# Tuning a nanobody against a helix-turn-helix protein

The target is a helix-turn-helix protein from Xanthomonadaceae.

Target sequence: MQTSFPFIAMMPPPKDAPDALISRVSSESEAVAVAMQARGFKQSWYAAHLGKSEAYISQIVNGHRRVPDWFVEPFCVLSGSNLLRQYRDWQEALAMVREQSCARRAIRQMAEQLRAVA

Starting nanobody, numbered sequentially along its chain: EVQLVESGGGLVQPGGSLRLSCAASGVISDIDVMGWFRQAPGKGREFVATHFKSSSFSRTNYADSVKGRFTISRDNAGNSVYLQMNSLRAEDTAVYYCLFITMRRGPGRERYTYWGQGTQVTVSS

Predicted complex (target, then binder):
């Protein structure tokens, strides 16, 4: 895993994507693809600046490789767009809300009731 | 030590309205999710509504059972969340809990979940 990206540190901060665009994106790979197309640089450019093969980048764009955590921040800087980070944050928020369901609490309550029947 | 304090619960007739409020007792920075869950007697805690906000992007989500009747909102300062409940039905009777979540972002930032103590909503003739 790379620990720094010197060229990326010199670039301007990325801009937030419009709400409507974030809402239409259906996957992290799509967020990557959209941001890359809007920027207009080739996949080879991203591969070079991220220290990865072009095949690695292609697999992310096509959805055959999951977007790793380390990729998000440097990719947003290179693409000039926060679209990928914004989408991931939104999906993580949905997952965290889902975790607050009472499934585990309900199981615990039923187990306590079962123990009390003794 | 920060507590969420709900208010606005009570007894209301079917078809009536209530507005729930929830505020933190102290300062919580960068709240990403504000939401409402409810728990009816003998049931598990059920999702009601959330408001997600990150930078300029925001989204609300509702349980199917409340869509079109309930509206979640937050104030300009971002420290309070509200739930406007219209066209109330007997099945809406529950203890309503507010929820704040701060998400992990960047080095050293920790994820926290804050729950309120709950406010009773009873819909009965």
């Amino acid at each position: 895993m790379q620990t720094s990206f010197p060229f990326i540190a010199m670039m301007p901060p990325p801009k937030d994507a419009p709400d409507a665009l974030i809402s239409r994106v259906s996957s992290e790979s799509e967020a990557v693809a959209v941001a890359m197309q809007a920027r207009g640089f080739k996949q080879s450019w991203y591969a070079a600046h991220l220290g990865k093969s072009e095949a690695y980048i292609s697999q992310i764009v096509n959805g055959h490789r999951r977007v790793p955590d380390w990729f998000v921040e440097p990719f947003c800087v290179l693409s000039g767009s926060n679209l990928l980070r914004q989408y991931r944050d939104w999906q993580e928020a949905l997952a965290m809300v889902r975790e607050q369901s009472c499934a585990r609490r309900a199981i615990r309550q039923m187990a306590e009731q079962l123990r009390a029947v003794a | 030590e920060v507590q969420l304090v709900e208010s606005g619960g009570g007894l209301v007739q079917p078809g009536g309205s209530l507005r729930l409020s929830c505020a933190a007792s102290g300062v919580i920075s960068d709240i990403d999710v504000m939401g409402w869950f409810r728990q009816a007697p003998g049931k598990g805690r059920e999702f009601v509504a959330t408001h997600f906000k990150s930078s300029s992007f925001s989204r609300t989500n509702y349980a199917d059972s409340v869509k079109g009747r309930f509206t979640i909102s937050r104030d300009n300062a971002g420290n309070s969340v509200y739930l406007q409940m219209n066209s109330l039905r007997a099945e809406d009777t529950a203890v309503y809990y507010c929820l704040f979540i701060t998400m992990r972002r960047g080095p050293g930032r920790e994820r926290y979940t804050y729950w309120g103590q709950g406010t009773q909503v009873t819909v009965s003739s």

Every structure and binding outcome here comes from computed predictions of the interface, with nothing measured.

## Round 1: T50W and F52G

The CDR2 replacements T50W and F52G are predicted to be severely damaging. In the starting design, binder T50 rests against target V97, while F52 covers D89, W90 and A93 on a target helix. The variant has no reliable bound position. Glycine removes a broad aromatic surface and tryptophan may crowd its neighbours, so either could be responsible. The starting design remains the baseline.

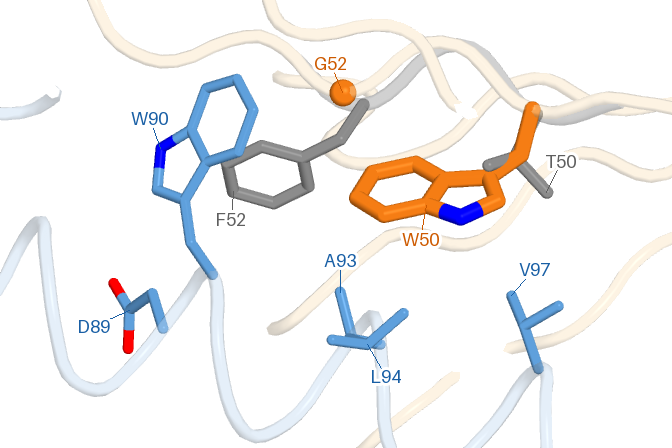
T50W and F52G, with old side chains in gray, new ones in orange, and target D89, W90, A93, L94 and V97 in blue. The close-ups each come from a single predicted structure, whose polar contacts are dashed; some don't hold up in repeat predictions, and the text doesn't count them.

## Round 2: S55R and M103I

Pairing S55R in CDR2 with M103I in CDR3 is predicted to be tolerated, with essentially no change. Binder S55 only grazes target D16 and R85, whereas arginine forms a salt bridge with D16 but sits near the positive R85. Isoleucine keeps methionine's contacts with target E92, A93 and M96 and loses D89. Gains and costs may cancel, and neither replacement is kept.

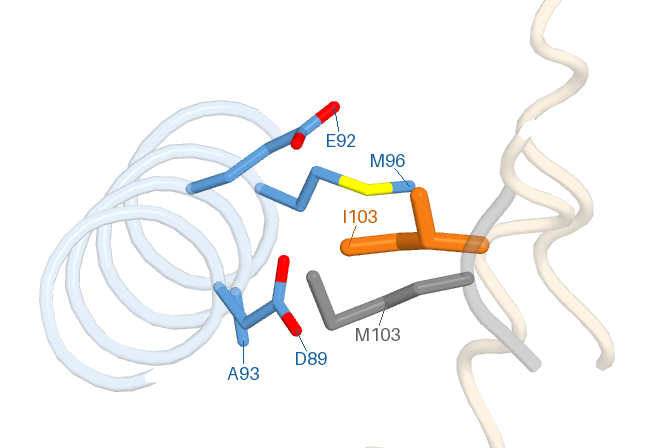
M103I beside target D89, E92, A93 and M96.

## Round 3: S54F and M103V

S54F in CDR2 and M103V in CDR3 are predicted to be highly damaging. Binder S54 originally skims target R85 and D89, and M103 lies across D89, E92, A93 and M96. The variant cannot be placed with confidence. Phenylalanine may fit poorly at this charged edge, or valine may be too short to cover the helix.

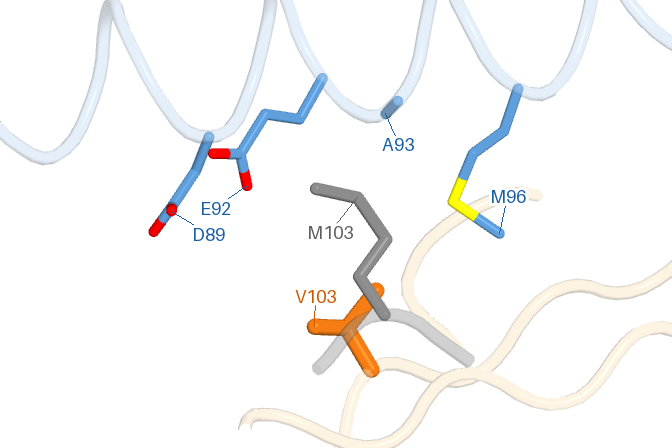
M103V with target D89, E92, A93 and M96.

## Round 4: G108I and T113V

In CDR3, G108I and T113V together are predicted to be advantageous. Binder T113 hardly reaches target Q100, but valine, similar in size and nonpolar, settles against it. Position 108 has no lasting target contact before or after, though replacing glycine could restrict the loop's shape. The credit cannot be divided, and both enter the baseline.

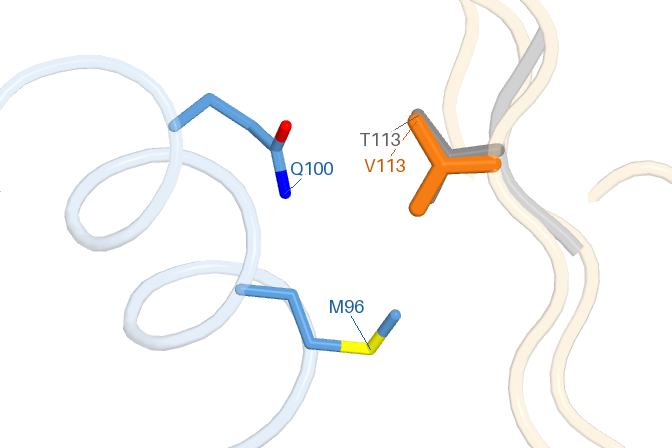
T113V near target M96 and Q100.

## Round 5: I101V and T102Q

The CDR3 pair I101V and T102Q is predicted to be damaging. Binder residue 101 still touches target M96, and 102 makes no steady contact in either form. Elsewhere, binder V33 gains target V97 while binder M103 loses target D89. Trimming isoleucine may loosen the hydrophobic packing, but the contacts do not settle the cause. The baseline stands.

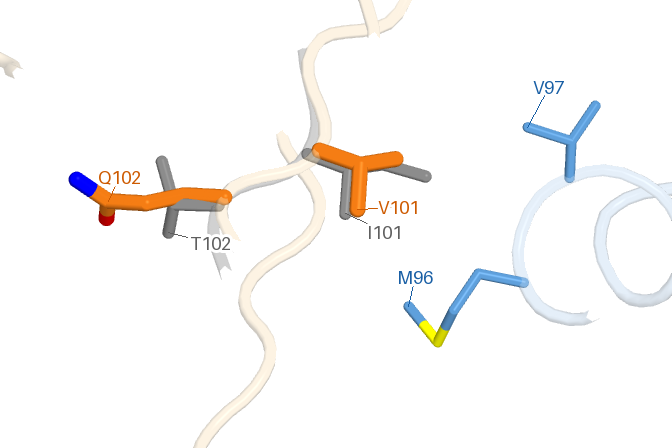
I101V and T102Q with target M96 and V97.

## Round 6: T50N, R59Q and R109Y

Combining T50N and R59Q in CDR2 with R109Y in CDR3 is predicted to be severely damaging. In the baseline, binder T50 meets target V97, R59 hydrogen-bonds to target S23 and leans on W90, and R109 forms a salt bridge with target E92. No dependable complex emerges afterwards. Losing positive charges against an acidic surface could hurt, as could a more polar side chain beside V97.

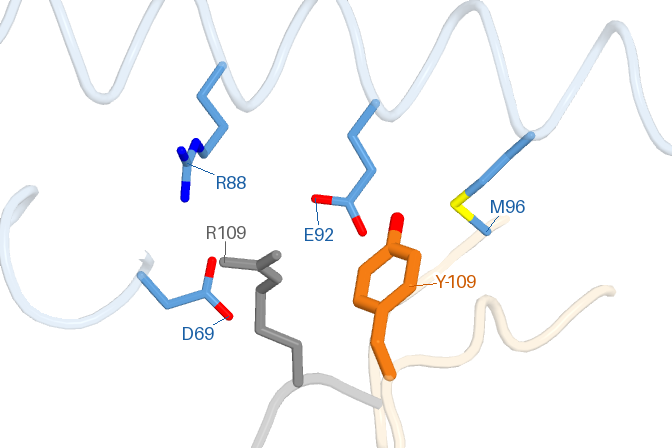
R109Y overlaid on the earlier design's pose, with target D69, R88, E92 and M96.

## Round 7: F52L and V113P

The prediction for F52L in CDR2 with V113P in CDR3 is strongly damaging. Binder F52 had covered target D89, W90 and A93, and V113 had met target Q100, but the variant's placement is uncertain. Leucine lacks the flat ring, while proline removes a backbone hydrogen-bond donor and may distort the base of CDR3.

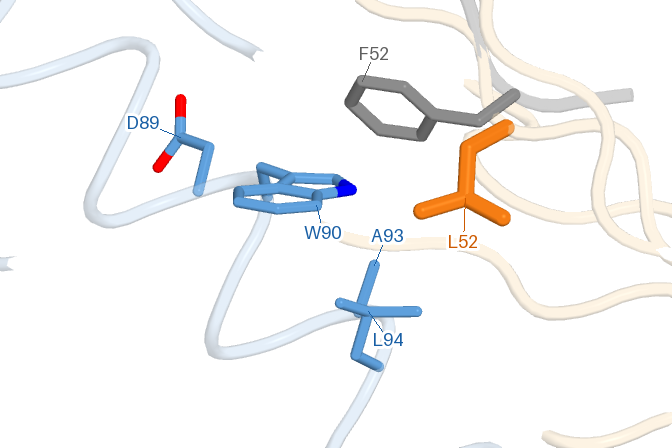
F52L beside target D89, W90, A93 and L94.

## Round 8: F52H, I101F and R111N

F52H in CDR2, joined by I101F and R111N in CDR3, is predicted to be very damaging. Histidine puts a smaller, more polar ring where binder F52 met target W90 and A93. Binder I101 and R111 both touched target M96, and now one grows bulkier while the other loses length and charge. Without a trustworthy bound structure, these effects cannot be separated.

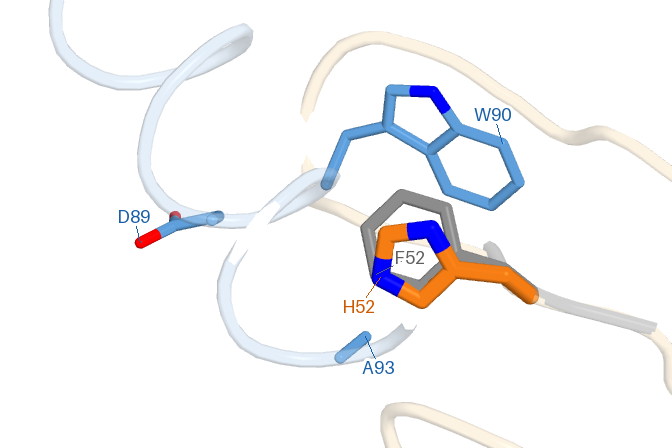
F52H overlaid on the earlier design's pose, with target D89, W90 and A93.

## Round 9: F57E and V113H

Together, F57E in CDR2 and V113H in CDR3 are predicted to be severely damaging. Binder F57 normally nestles against target D19, I22 and W90, and V113 against Q100. The variant finds no convincing fit. Glutamate plausibly sacrifices hydrophobic contact while repelling D19, although the histidine may contribute too.

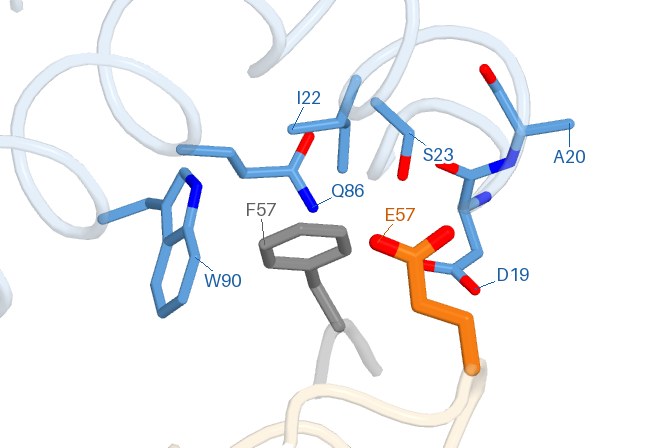
F57E overlaid on the earlier design's pose, near target D19, I22, S23 and W90.

## Round 10: S55K and F57R

Making S55K and F57R in CDR2 is predicted to be highly damaging. In the baseline, binder S55 hydrogen-bonds to target D16 and F57 contacts D19, I22 and W90. Positive charges might seem suited to those aspartates, yet no reliable complex results. One reading is that I22 and W90 need a nonpolar partner more than D19 needs an opposite charge.

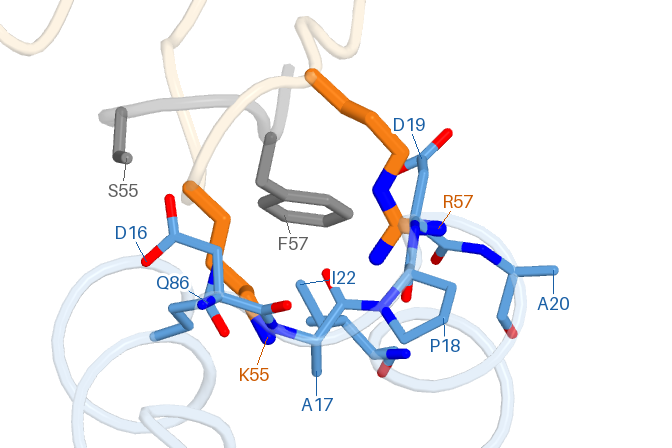
F57R and S55K overlaid on the earlier design's pose, near target D16, D19, I22 and Q86.

## Round 11: D32N, S55R and T102Q

D32N in CDR1, S55R in CDR2 and T102Q in CDR3 are predicted to be advantageous as a set. Binder residue 55 trades its hydrogen bond to target D16 for a salt bridge, despite the nearby target R85. Binder I31 gains contact with target D89, and binder S56 now touches target D16 and hydrogen-bonds to Q86.

Binder positions 32 and 102 have no steady target contact, though removing D32's negative charge may suit the acidic surface. S55R and T102Q appeared earlier without a gain, but in different company, so D32N is not isolated as the cause. All three join the baseline.

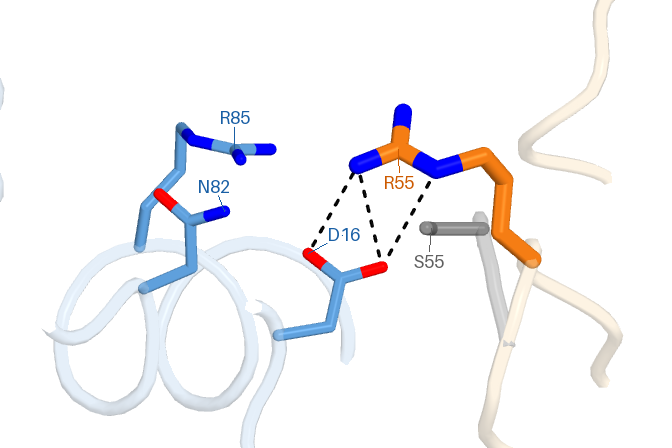
S55R with target D16, N82 and R85.

## Round 12: F52V, F57W and L99V

A severely damaging result is predicted for F52V and F57W in CDR2 with L99V in CDR3. Both binder phenylalanines had touched target W90, while L99 only brushed target V97 and Q100. The variant has no well-defined bound position. Shrinking one ring position and enlarging the other may spoil their shared fit around W90.

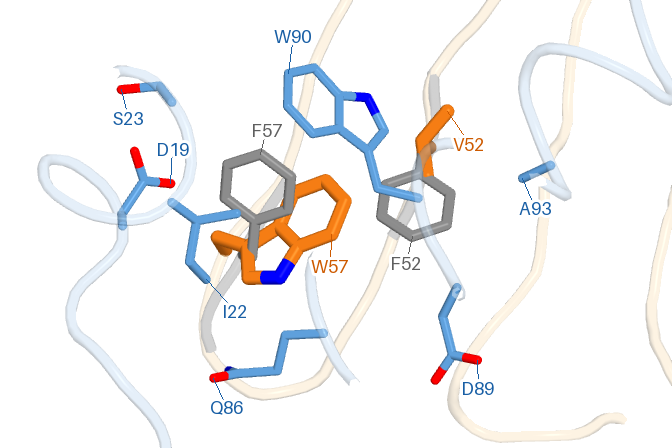
F57W and F52V overlaid on the earlier design's pose, near target D19, I22, D89, W90 and A93.

## Round 13: M103I and G106F

The CDR3 replacements M103I and G106F are predicted to be advantageous. Binder residue 103 keeps target A93 and M96 and exchanges D89 for E92. Binder R111 also comes to rest against E92, while binder S56 loses its contacts with target D16 and Q86.

Position 106 has no persistent target contact either way. Branched isoleucine and the loss of a flexible glycine may steady the loop, though M103I brought no net gain alongside S55R in round 2. Both replacements are carried forward.

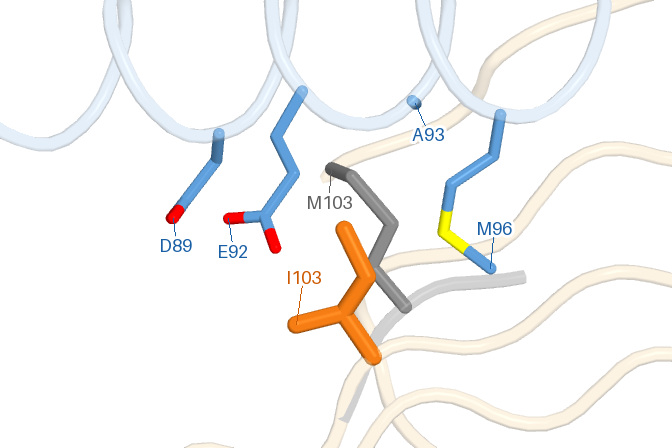
M103I against target D89, E92, A93 and M96.

## Round 14: I31N, F57H and R111K

Taken together, I31N in CDR1, F57H in CDR2 and R111K in CDR3 are predicted to be damaging. All three retain their target partners, and hydrogen bonds appear from binder N31 to target D89, H57 to S23, and S56 to Q86. Binder I103, however, loses target A93. The contacts explain this poorly, though new hydrogen bonds may not repay the cost of taking polar groups out of water. The baseline is unchanged.

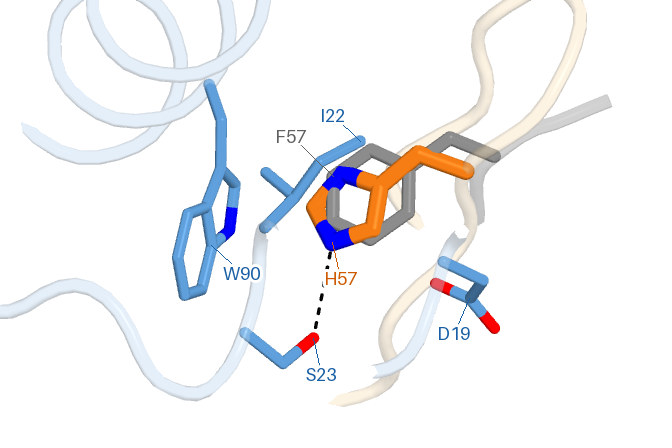
F57H with target D19, I22, S23 and W90.

## Round 15: R109S and R111G

R109S and R111G in CDR3 are predicted to be damaging. Binder R109 had formed salt bridges with target D89 and E92, while R111 paired with E92 and lay against M96. Neither new residue holds a target contact, and binder I103 also loses M96. Contacts gained by binder V33 and S56 apparently cannot make up for these losses, so the arginines stay.

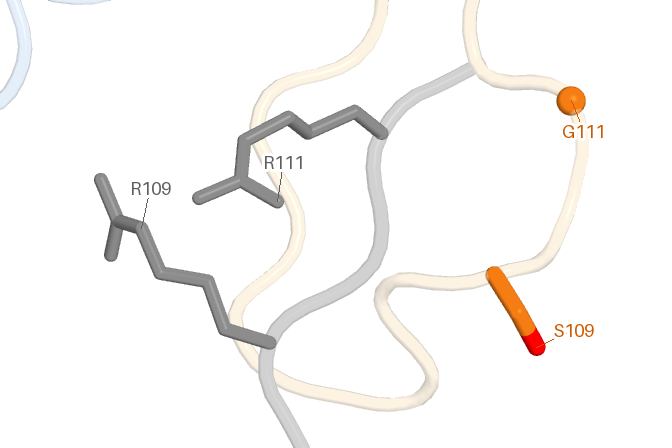
R111G and R109S, with the old binder overlaid on the new pose and no target residue close enough to draw.

## Round 16: F52L and V113L

F52L in CDR2 plus V113L in CDR3 is predicted to be strongly damaging. Binder L52 keeps target W90 but loses D89 and A93, while L113 sits against target Q100, which valine only grazed in this baseline. Binder V33 also loses target V97, and binder R105 loses its salt bridge with target E73. Leucine probably cannot match the ring's coverage, although V113L may share the blame.

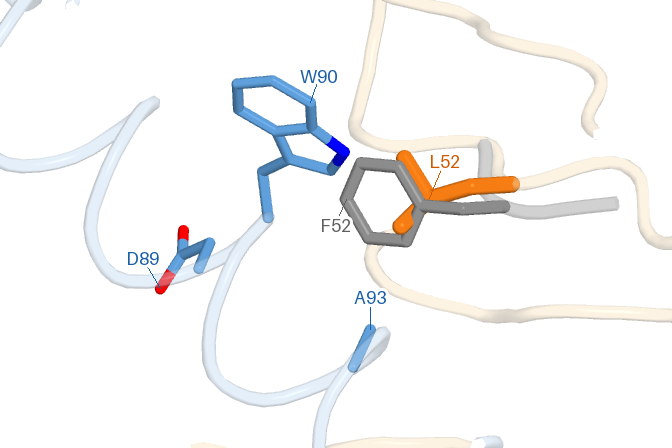
F52L with target D89, W90 and A93.

## What this target wants from a binder

The best design is the round 13 baseline, carrying D32N, S55R, T102Q, M103I, G106F, G108I and T113V. It is predicted to be far better than the start, with moderate confidence in the modelled interface.

Final sequence: EVQLVESGGGLVQPGGSLRLSCAASGVISDINVMGWFRQAPGKGREFVATHFKSRSFSRTNYADSVKGRFTISRDNAGNSVYLQMNSLRAEDTAVYYCLFIQIRRFPIRERYVYWGQGTQVTVSS

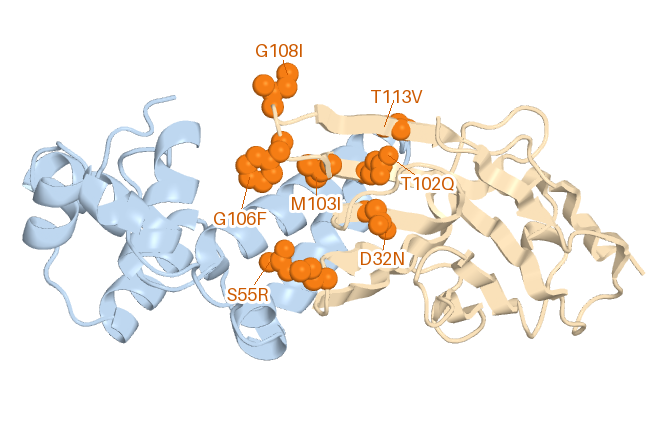
The whole final complex, with the target in pale blue, the binder in pale orange and side chains that differ from the start as orange spheres.

The predictions favor phenylalanine at binder positions 52 and 57, both against target W90, with R59 alongside reaching target D19 and S23. Every variant that replaces either ring fares worse, though always with other replacements present.

Further along the target helix, they favor a largely nonpolar surface. Binder I101 and I103 meet target M96, while binder V33, F37, F47 and T50 gather around target V97, and binder W115 covers target Q100. Compact valine is the best-supported choice at binder position 113.

Around this core, the predictions favor long, positive side chains: binder R55 for target D16, R105 for E73, R109 for D89 and E92, and R111 for E92. Replacements at binder positions 32, 102, 106 and 108 accompany the gains without steady target contacts, so any benefit from them is probably indirect.

The predictions argue against shrinking binder residue 52, putting a charge at 57, stripping the arginines from 109 and 111, or trading nonpolar side chains for polar ones simply to add hydrogen bonds.